Antibody substitutions at the surface of a bacterial nucleotidyltransferase domain protein

The target, a bacterial nucleotidyltransferase domain-containing protein or one domain of it, had this sequence: MKRIEDIDTGLKPQVIAAIRGVLLEYPEIESAILYGSRATGQWRRASDIDLTLTGKSLTYARLCEIDYELDELLLPWKIDLSILHQIKNPELVRRIEIDGVLLYEAHTKDETVTPSVSGNTS

The starting binder was an antibody Fv with these heavy and light chains: VH: EVQLVESGGGLVQPKGSLKLSCAASGFTLSDYYMNWVRQAPGKGLEWVARIRRKKKSYVTYYADSVKDRFTISRDDSQSMLYLQMNNLKTEDTAMYYCVRDAFEYWGQGTSVTVSS VL: DIQMTQSPASLSASVGETVTITCRASGNIGVNLAWFQQKQGKSPQLLVYNAGFLLDGVPSRFSGSGSGTQYSLKINSLQPEDFGSYYCQHERSKPITFGGGTKLEIK

Modelled complex:
Amino acid sequence: MKRIEDIDTGLKPQVIAAIRGVLLEYPEIESAILYGSRATGQWRRASDIDLTLTGKSLTYARLCEIDYELDELLLPWKIDLSILHQIKNPELVRRIEIDGVLLYEAHTKDETVTPSVSGNTS
Amino acid sequence: EVQLVESGGGLVQPKGSLKLSCAASGFTLSDYYMNWVRQAPGKGLEWVARIRRKKKSYVTYYADSVKDRFTISRDDSQSMLYLQMNNLKTEDTAMYYCVRDAFEYWGQGTSVTVSS
Amino acid sequence: DIQMTQSPASLSASVGETVTITCRASGNIGVNLAWFQQKQGKSPQLLVYNAGFLLDGVPSRFSGSGSGTQYSLKINSLQPEDFGSYYCQHERSKPITFGGGTKLEIK
Repeated sequence: MKRIEDIDTGLKPQVIAAIRGVLLEYPEIESAILYGSRATGQWRRASDIDLTLTGKSLTYARLCEIDYELDELLLPWKIDLSILHQIKNPELVRRIEIDGVLLYEAHTKDETVTPSVSGNTS
Repeated sequence: EVQLVESGGGLVQPKGSLKLSCAASGFTLSDYYMNWVRQAPGKGLEWVARIRRKKKSYVTYYADSVKDRFTISRDDSQSMLYLQMNNLKTEDTAMYYCVRDAFEYWGQGTSVTVSS
Repeated sequence: DIQMTQSPASLSASVGETVTITCRASGNIGVNLAWFQQKQGKSPQLLVYNAGFLLDGVPSRFSGSGSGTQYSLKINSLQPEDFGSYYCQHERSKPITFGGGTKLEIK
């Protein structure tokens, strides 16, 4: 999946950092995927921020809590927030898979895996 | 079985005060944000206040209609949620509900009547 | 503030009919929409969350749909226990708001 640093989303780094700062407080989140016009480069200045979260432990209550905190950032754009595995529209899921851009990723919880530089094996 | 039981409602004069309680059982209250919602007689539902869970430092939020008059609080060790209502007005007359998280569990309500 | 406009305000229907209640948000709330049922003299109960997911124990004759600003609750094959009031609600932002309600009455 593309990384947000590699894509022109029209969002300044401080905006992305503010969003990440909210998401960091929720251990239920495994990742957050930007999609829609900002992920494809077809954004306009007033475009919404379309964001979907991954995480098997995410609930509607946590989604609502995250939504509320993102709103408190007082950004000039609306953030359209969802949980990926709760999206019923299969065409939307497919579009997210094709066009999605990784905005946030939690660290792995597997303490038994030693970090390694795998570039010499690819 | 999640249970929420409100108490403390009653008849009170305008500008008076009343404290509502909600006894929570069947879950660990400190893991959940909590709400008060009210319903005036024959009217729809109105969100009143929210208090966040312990991990979120118990931050509070209020509807504009009650801001500076009502105080939501909680005692997680006693599994209790509270609503302190001061400077009451006739428009505060309603059934008051204790509600968990994203509104999946509601108490039975306690009735408040503000009448001169 | 995001206002929730619910229609119709009241609806008469017979057991066995299919009805649809609609909710419109004044701004984009995505999938952050819930539906509640309130029977006469009782507290509200959550039926649908996340615009289209049924709470456990809710009969499959209920279905929610919509996203963005337009949402519907559909009740297939009405049963006697389905009569009462229905409310939509969001908590995308402060203040949290409910629709004005739809009273579903037996014809």

The site was mostly helical and centered on the target's stretch from Tyr60 to Glu72. It was rich in acids, including Glu65, Asp67, Glu69 and Asp71, with Arg62 supplying a positive charge. Glu25 and Tyr26 flanked it on the heavy-chain side, and Gln86 and Lys88 on the light-chain side. Numbering runs sequentially along each chain and follows no antibody scheme.

All structures and effects here came from comparing computed models of the interface, and none was measured. Each round altered the best design so far, called the template, and was judged against it.

Round 1 changed heavy-chain Tyr33 to Pro, in CDR-H1, and the variant scored far below the template. The tyrosine had lain against the target's Ala61 and Glu65 and hydrogen-bonded to the Ala61 backbone. With proline, the model found no reliable binding arrangement. Proline cannot donate a hydrogen bond and restricts the backbone, either of which may have mattered.

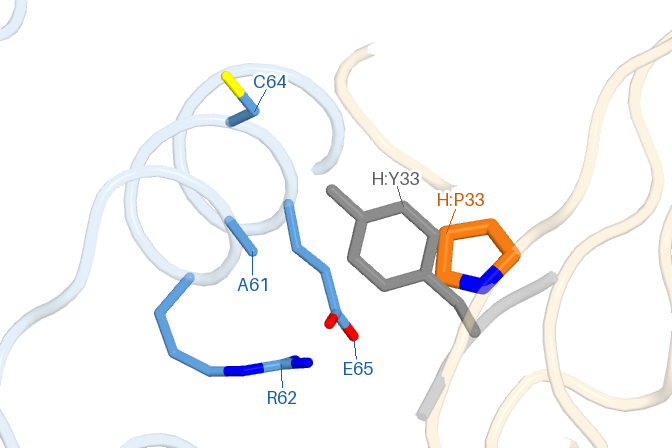
Heavy-chain Tyr33 to Pro near target Ala61, Arg62, Cys64 and Glu65, with the old side chain gray, the new one orange and target residues blue. Each close-up shows one of several predicted models, with close polar atoms joined by dashes; only those that persist from model to model count as bonds in the text.

Round 2 paired heavy-chain Arg52 to Tyr with heavy-chain Lys56 to Tyr, both in CDR-H2. By the model, this design was much less likely to bind. Both original residues had touched the target's Tyr26 and formed salt bridges with Glu69, and Lys56 had also paired with Glu25. The variant could not be placed with confidence. Removing two positive charges from an acidic patch was a plausible cause, though the substitutions could not be judged separately.

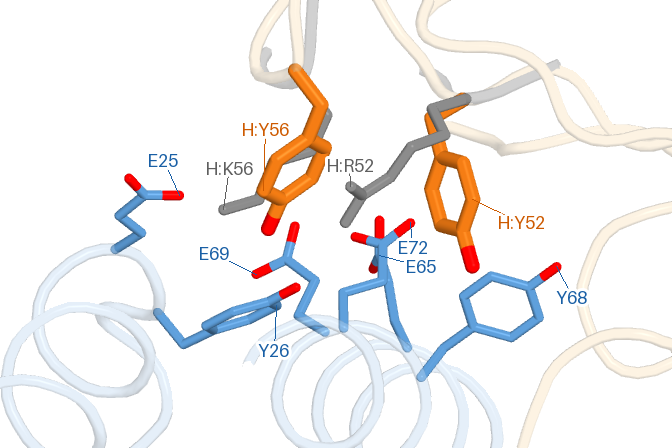
Heavy-chain Arg52 to Tyr and Lys56 to Tyr, overlaid on the template's pose, near target Glu25, Tyr26, Glu65 and Glu69.

In round 3, light-chain Ser93 to Lys, in CDR-L3, scored about level with the template and was not kept. Serine had rested against the target's Asp71, whereas lysine only grazed it and formed no salt bridge. Elsewhere, heavy-chain Tyr61 lost its contacts with target Glu72, and light-chain Val31 left target Ser82. Those contacts appeared dispensable, and a positive charge near an acid was evidently not enough for a gain.

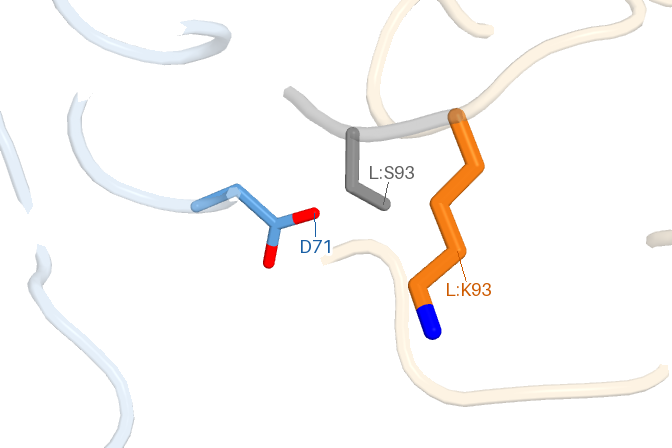
Light-chain Ser93 to Lys beside target Asp71.

Round 4 took the neighboring light-chain Arg92 to Tyr, which was predicted to destabilize the complex severely. Arginine had made a salt bridge with the target's Asp67 and a hydrogen bond to the Ile79 backbone. The tyrosine variant yielded no trustworthy structure of the complex. Its long, rigid side chain may have been unable to fit here while offering Asp67 a partner.

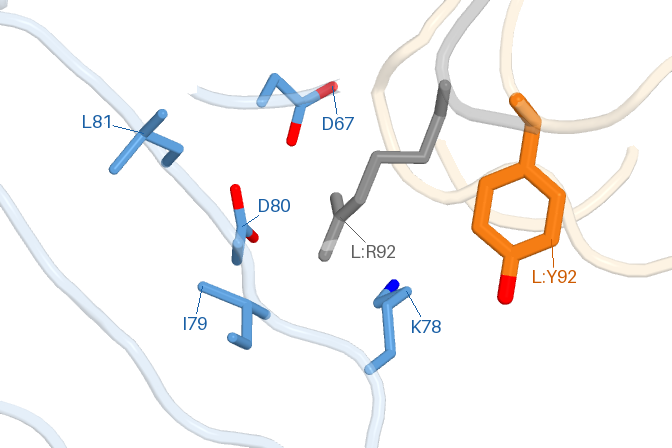
Light-chain Arg92 to Tyr near target Asp67, Lys78, Ile79, Asp80 and Leu81.

Heavy-chain Tyr33 to Glu, in round 5, made the design less likely to bind, by the model. Tyrosine's contacts with target Ala61 and Glu65 gave way to an uncertain placement of the antibody. A carboxylate so close to Glu65 would be expected to repel it, which could account for the result.

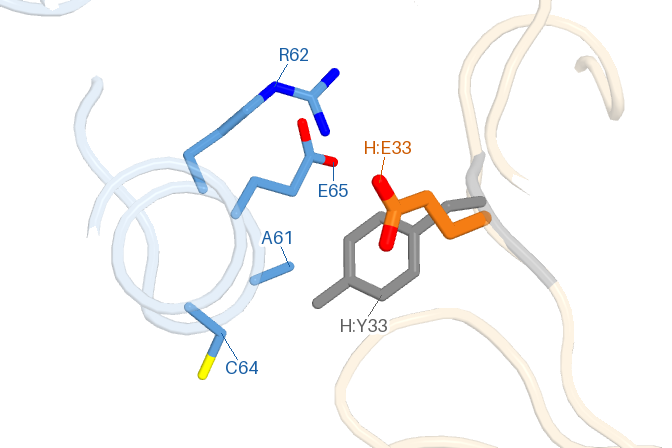
Heavy-chain Tyr33 to Glu near target Ala61, Arg62, Cys64 and Glu65.

Round 6 combined heavy-chain Tyr33 to Asn with light-chain Ser93 to Thr. The pair scored above the template and was carried forward. Asn33 gave up tyrosine's packing and its bond to target Ala61 for a hydrogen bond to Glu65, against which heavy-chain Lys56 now also settled. Thr93 only brushed target Tyr68 and Asp71, and the Glu72 and Ser82 contacts lost in round 3 disappeared again. A neutral amide suits an acidic neighbor because it donates a hydrogen bond without adding repulsion, but this round could not divide the credit between the substitutions.

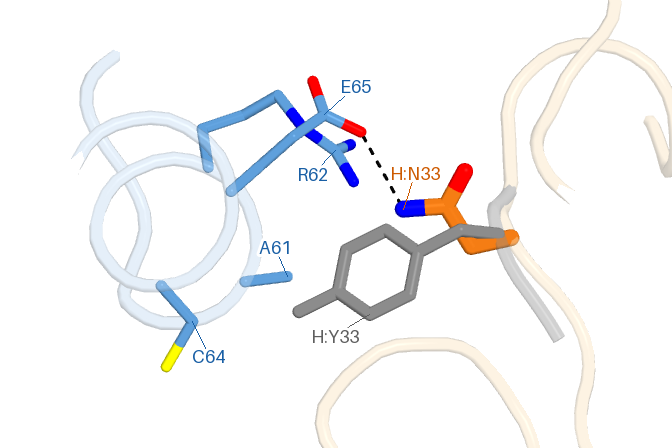
Heavy-chain Tyr33 to Asn near target Ala61, Arg62, Cys64 and Glu65.

In round 7, light-chain Glu91 to Phe, in CDR-L3, was predicted to destabilize the complex. Phenylalanine lay against the target's Cys64 just as glutamate had, but heavy-chain Tyr61 lost its contact with target Tyr68. The ring gained no new partner, and its bulk may have shifted the surrounding interface.

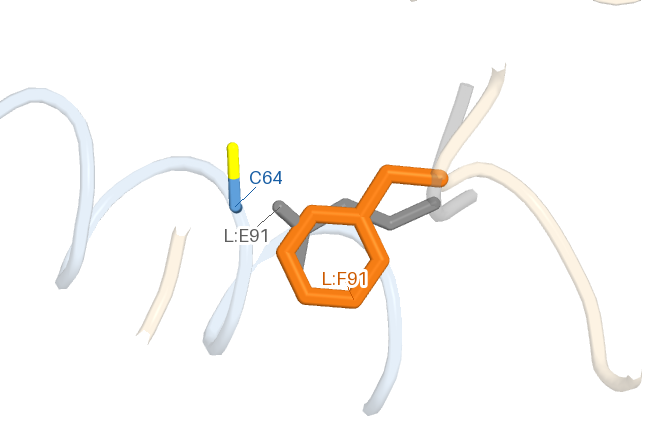
Light-chain Glu91 to Phe beside target Cys64.

Round 8 changed light-chain Phe53 to Thr, in CDR-L2. The model made this variant more likely to bind, and it became the template. Phenylalanine had leaned on the target's Gln86 and Lys88, while threonine made only faint contact with Lys88. The contacts did not explain the gain, although a small polar residue might sit more easily than a hydrophobic ring at this polar edge.

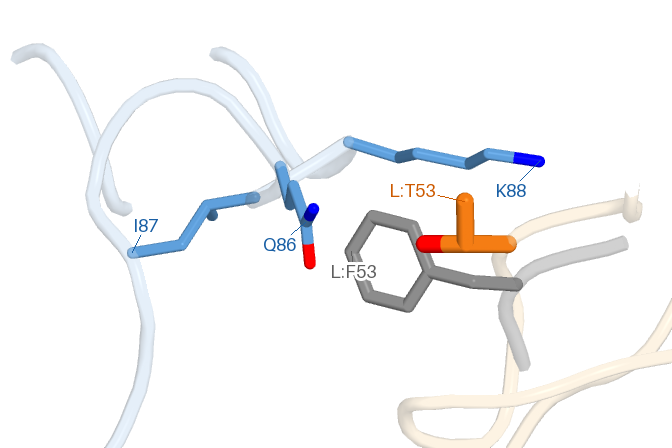
Light-chain Phe53 to Thr near target Gln86, Ile87 and Lys88.

Round 9 made two substitutions in CDR-H3, heavy-chain Asp101 to Val and Ala102 to Gly, and together they were predicted to destabilize the complex greatly. Asp101 had formed a salt bridge with the target's Arg62 and touched Ala61, while Ala102 had nestled against Tyr60 and Ala61. No dependable arrangement emerged for the variant. Valine removed the charge, and glycine removed a methyl group and could have loosened the loop, so either might have contributed.

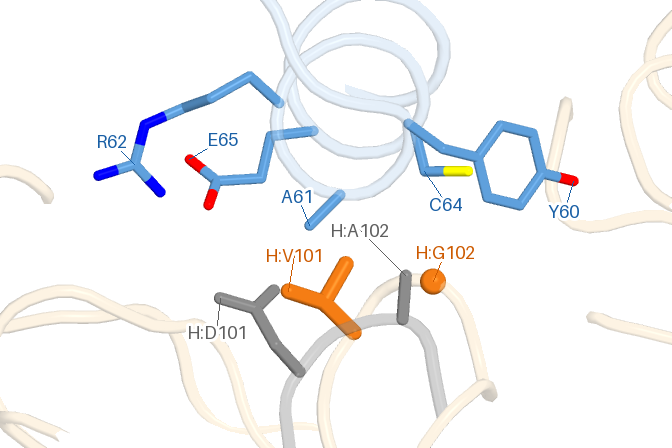
Heavy-chain Asp101 to Val and Ala102 to Gly near target Tyr60, Ala61 and Arg62.

Light-chain Glu91 to Asp, in round 10, scored below the template. Aspartate kept the charge but, being one methylene shorter, scarcely reached the target's Cys64, against which glutamate had packed. Taken with round 7, this suggested that the position needed glutamate's reach without the bulk of a ring.

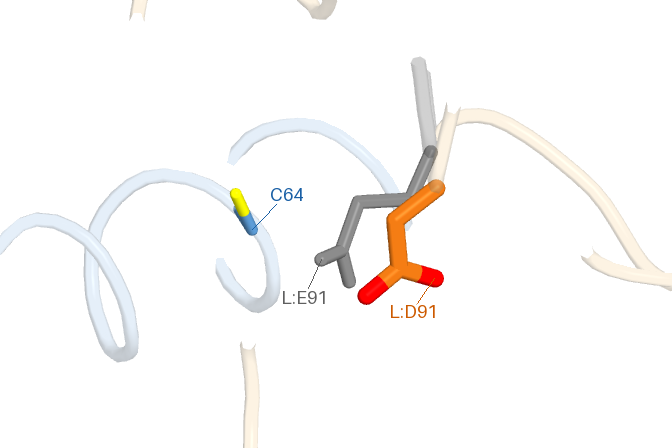
Light-chain Glu91 to Asp beside target Cys64.

Round 11 changed light-chain Arg92 to His, which was predicted to stabilize the complex and was adopted into the template. Arginine's salt bridge with target Asp67 and its bond to the Ile79 backbone were replaced by hydrogen bonds to both Asp67 and Asp71, along with packing against Asp71. The compact imidazole has two nitrogens and seemed well suited to spanning these acids on successive helical turns. Given the tyrosine result in round 4, the benefit probably lay in that geometry and not simply in having a ring.

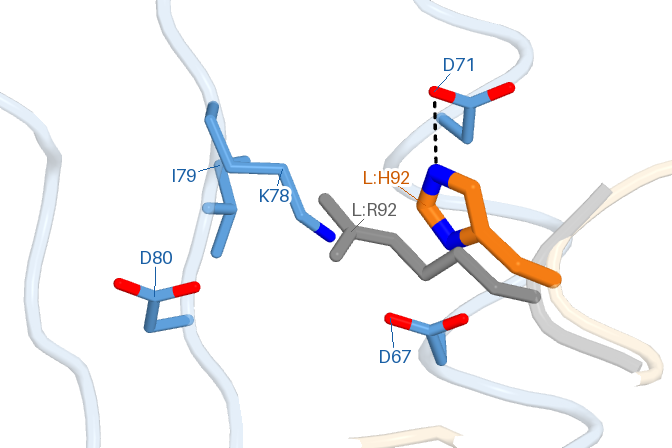
Light-chain Arg92 to His near target Asp67, Asp71, Lys78, Ile79 and Asp80.

With heavy-chain Lys56 to Val, in round 12, the design was less likely to bind, by the model. In this template, lysine had hydrogen-bonded to the target's Tyr26, lain along Tyr26 and Glu65, and formed a salt bridge with Glu69. Valine kept only a marginal contact with Glu65, and a new contact between heavy-chain Ala102 and target Cys64 did not compensate. As round 2 had hinted, a long, positive side chain appeared to matter here.

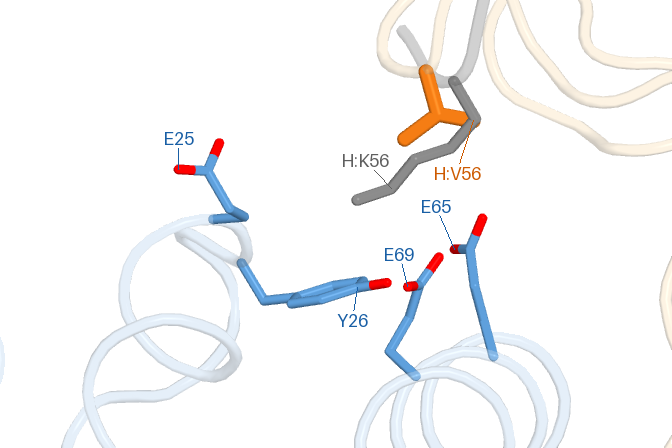
Heavy-chain Lys56 to Val near target Glu25, Tyr26, Glu65 and Glu69.

Round 13 joined heavy-chain Asp101 to Val with light-chain Glu91 to Asp, and the result scored far below the template. The original residues had supplied the salt bridge to target Arg62 and packing on Ala61 and Cys64, and the model could not settle on a position for the variant. Asp91 alone had cost less on an earlier template, while both designs containing Val101 fell steeply. That pointed to the importance of Asp101, though it was never changed on its own.

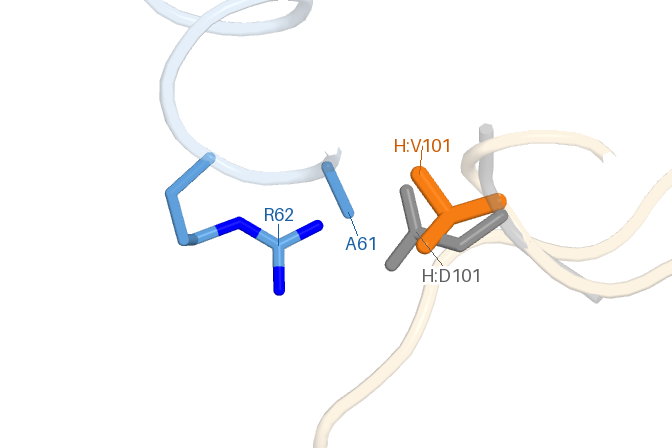
Heavy-chain Asp101 to Val, overlaid on the template's pose, near target Ala61 and Arg62.

Heavy-chain Asn33 to Ser, in round 14, was predicted to destabilize the complex. The shorter serine lost asparagine's hydrogen bond to the target's Glu65 and hardly touched that residue. Heavy-chain Asp101 also came close to Glu65, setting two negative charges together. This single substitution supported a role for Asn33 itself, probably as a donor long enough to reach the acid.

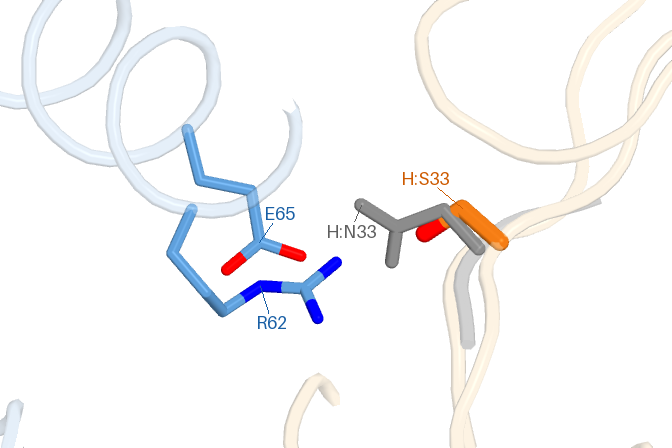
Heavy-chain Asn33 to Ser near target Arg62 and Glu65.

Round 15 changed heavy-chain Leu29 to Phe, in CDR-H1, and left the design about as likely to bind, by the model. Neither side chain made a consistent contact with the target, which fitted the lack of effect. The template kept leucine.

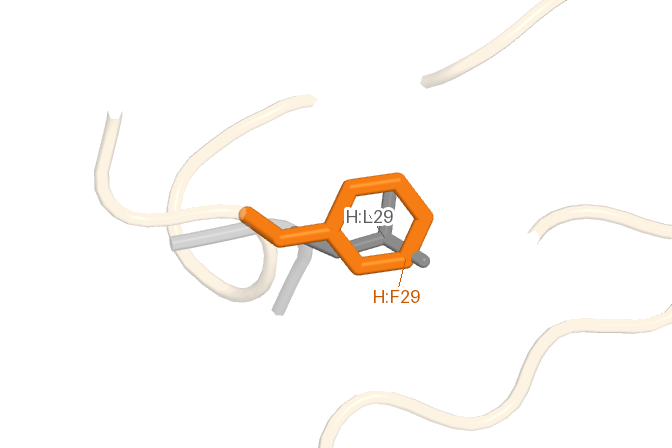
Heavy-chain Leu29 to Phe, with no target residue close enough to be drawn.

In round 16, heavy-chain Lys55 to Arg, in CDR-H2, scored essentially the same as the template and was not retained. Lysine had had no regular partner on the target, whereas arginine reached the Glu25 backbone with a hydrogen bond. Such a bond from a flexible side chain at the rim may offer little over hydrogen bonding to water.

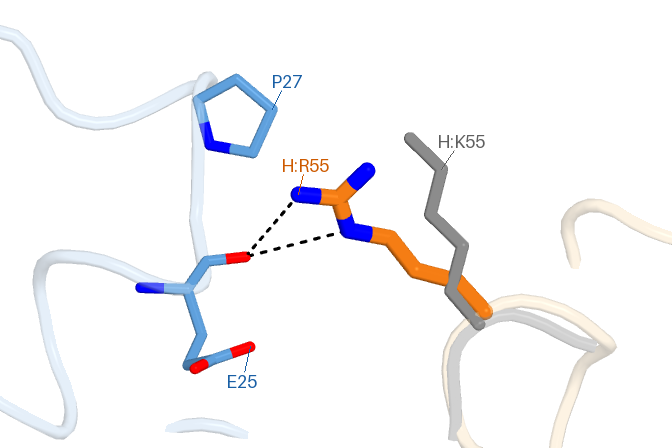
Heavy-chain Lys55 to Arg near target Glu25 and Pro27.

Round 17 combined heavy-chain Asn33 to Ser with light-chain His92 to Arg, making the design far less likely to bind, by the model. Serine again lost the hydrogen bond to target Glu65, while heavy-chain Asp101 approached that acid and heavy-chain Lys56 stopped packing against it. Arginine recovered its links to target Asp67 and Ile79 but gave up histidine's hold on Asp71. The drop exceeded that for serine alone, consistent with Asn33 and His92 each contributing.

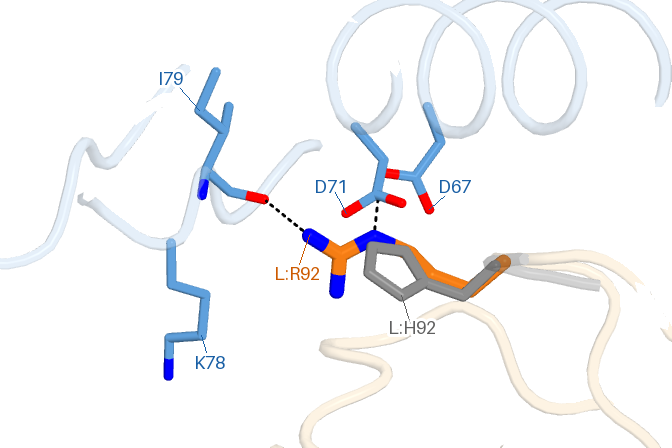
Light-chain His92 to Arg near target Asp67, Asp71, Lys78 and Ile79.

The best design overall was the template from round 11, carrying heavy-chain Tyr33 to Asn and light-chain Phe53 to Thr, Arg92 to His and Ser93 to Thr. It scored far above the starting antibody, and its interface was modelled with confidence.

Its sequences were: VH: EVQLVESGGGLVQPKGSLKLSCAASGFTLSDYNMNWVRQAPGKGLEWVARIRRKKKSYVTYYADSVKDRFTISRDDSQSMLYLQMNNLKTEDTAMYYCVRDAFEYWGQGTSVTVSS VL: DIQMTQSPASLSASVGETVTITCRASGNIGVNLAWFQQKQGKSPQLLVYNAGTLLDGVPSRFSGSGSGTQYSLKINSLQPEDFGSYYCQHEHTKPITFGGGTKLEIK

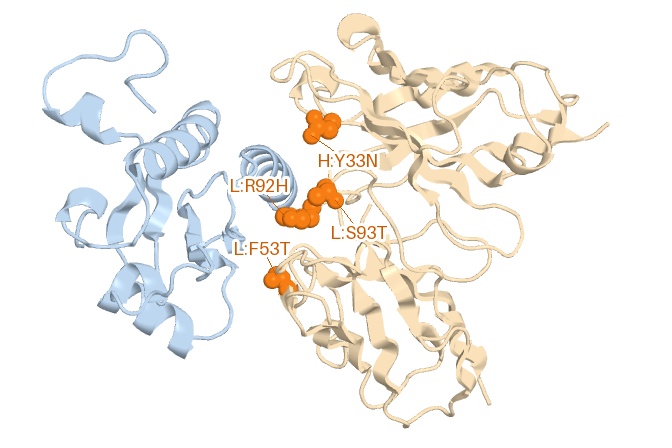
The whole final complex, with the target pale blue, the binder pale orange and the side chains that differ from the start as orange spheres.

Overall, the predictions favored well-placed partners for the charged residues along the target's helix. Target Glu65 was best served by asparagine at heavy-chain 33, and Asp67 and Asp71 by histidine at light-chain 92. Beside Glu69 and Tyr26, the model preferred a long, positive lysine at heavy-chain 56, with heavy-chain Arg52 and Arg53 adding salt bridges to the acidic patch. The evidence for heavy-chain Arg52, for Asp101 opposite target Arg62, and for Ala102 against Tyr60 and Ala61 came only from paired substitutions, but it favored keeping them. Glutamate at light-chain 91 suited target Cys64, and threonine was preferred to phenylalanine at light-chain 53.

The predictions argued against proline, glutamate or serine at heavy-chain 33, valine at heavy-chain 56, phenylalanine or aspartate at light-chain 91, and tyrosine at light-chain 92. The single substitutions tried at heavy-chain 29 and 55 and light-chain 93 made little difference. What the model appeared to reward at this site was side chains of the right length to reach the target's acids, more than added bulk or extra contacts at the rim.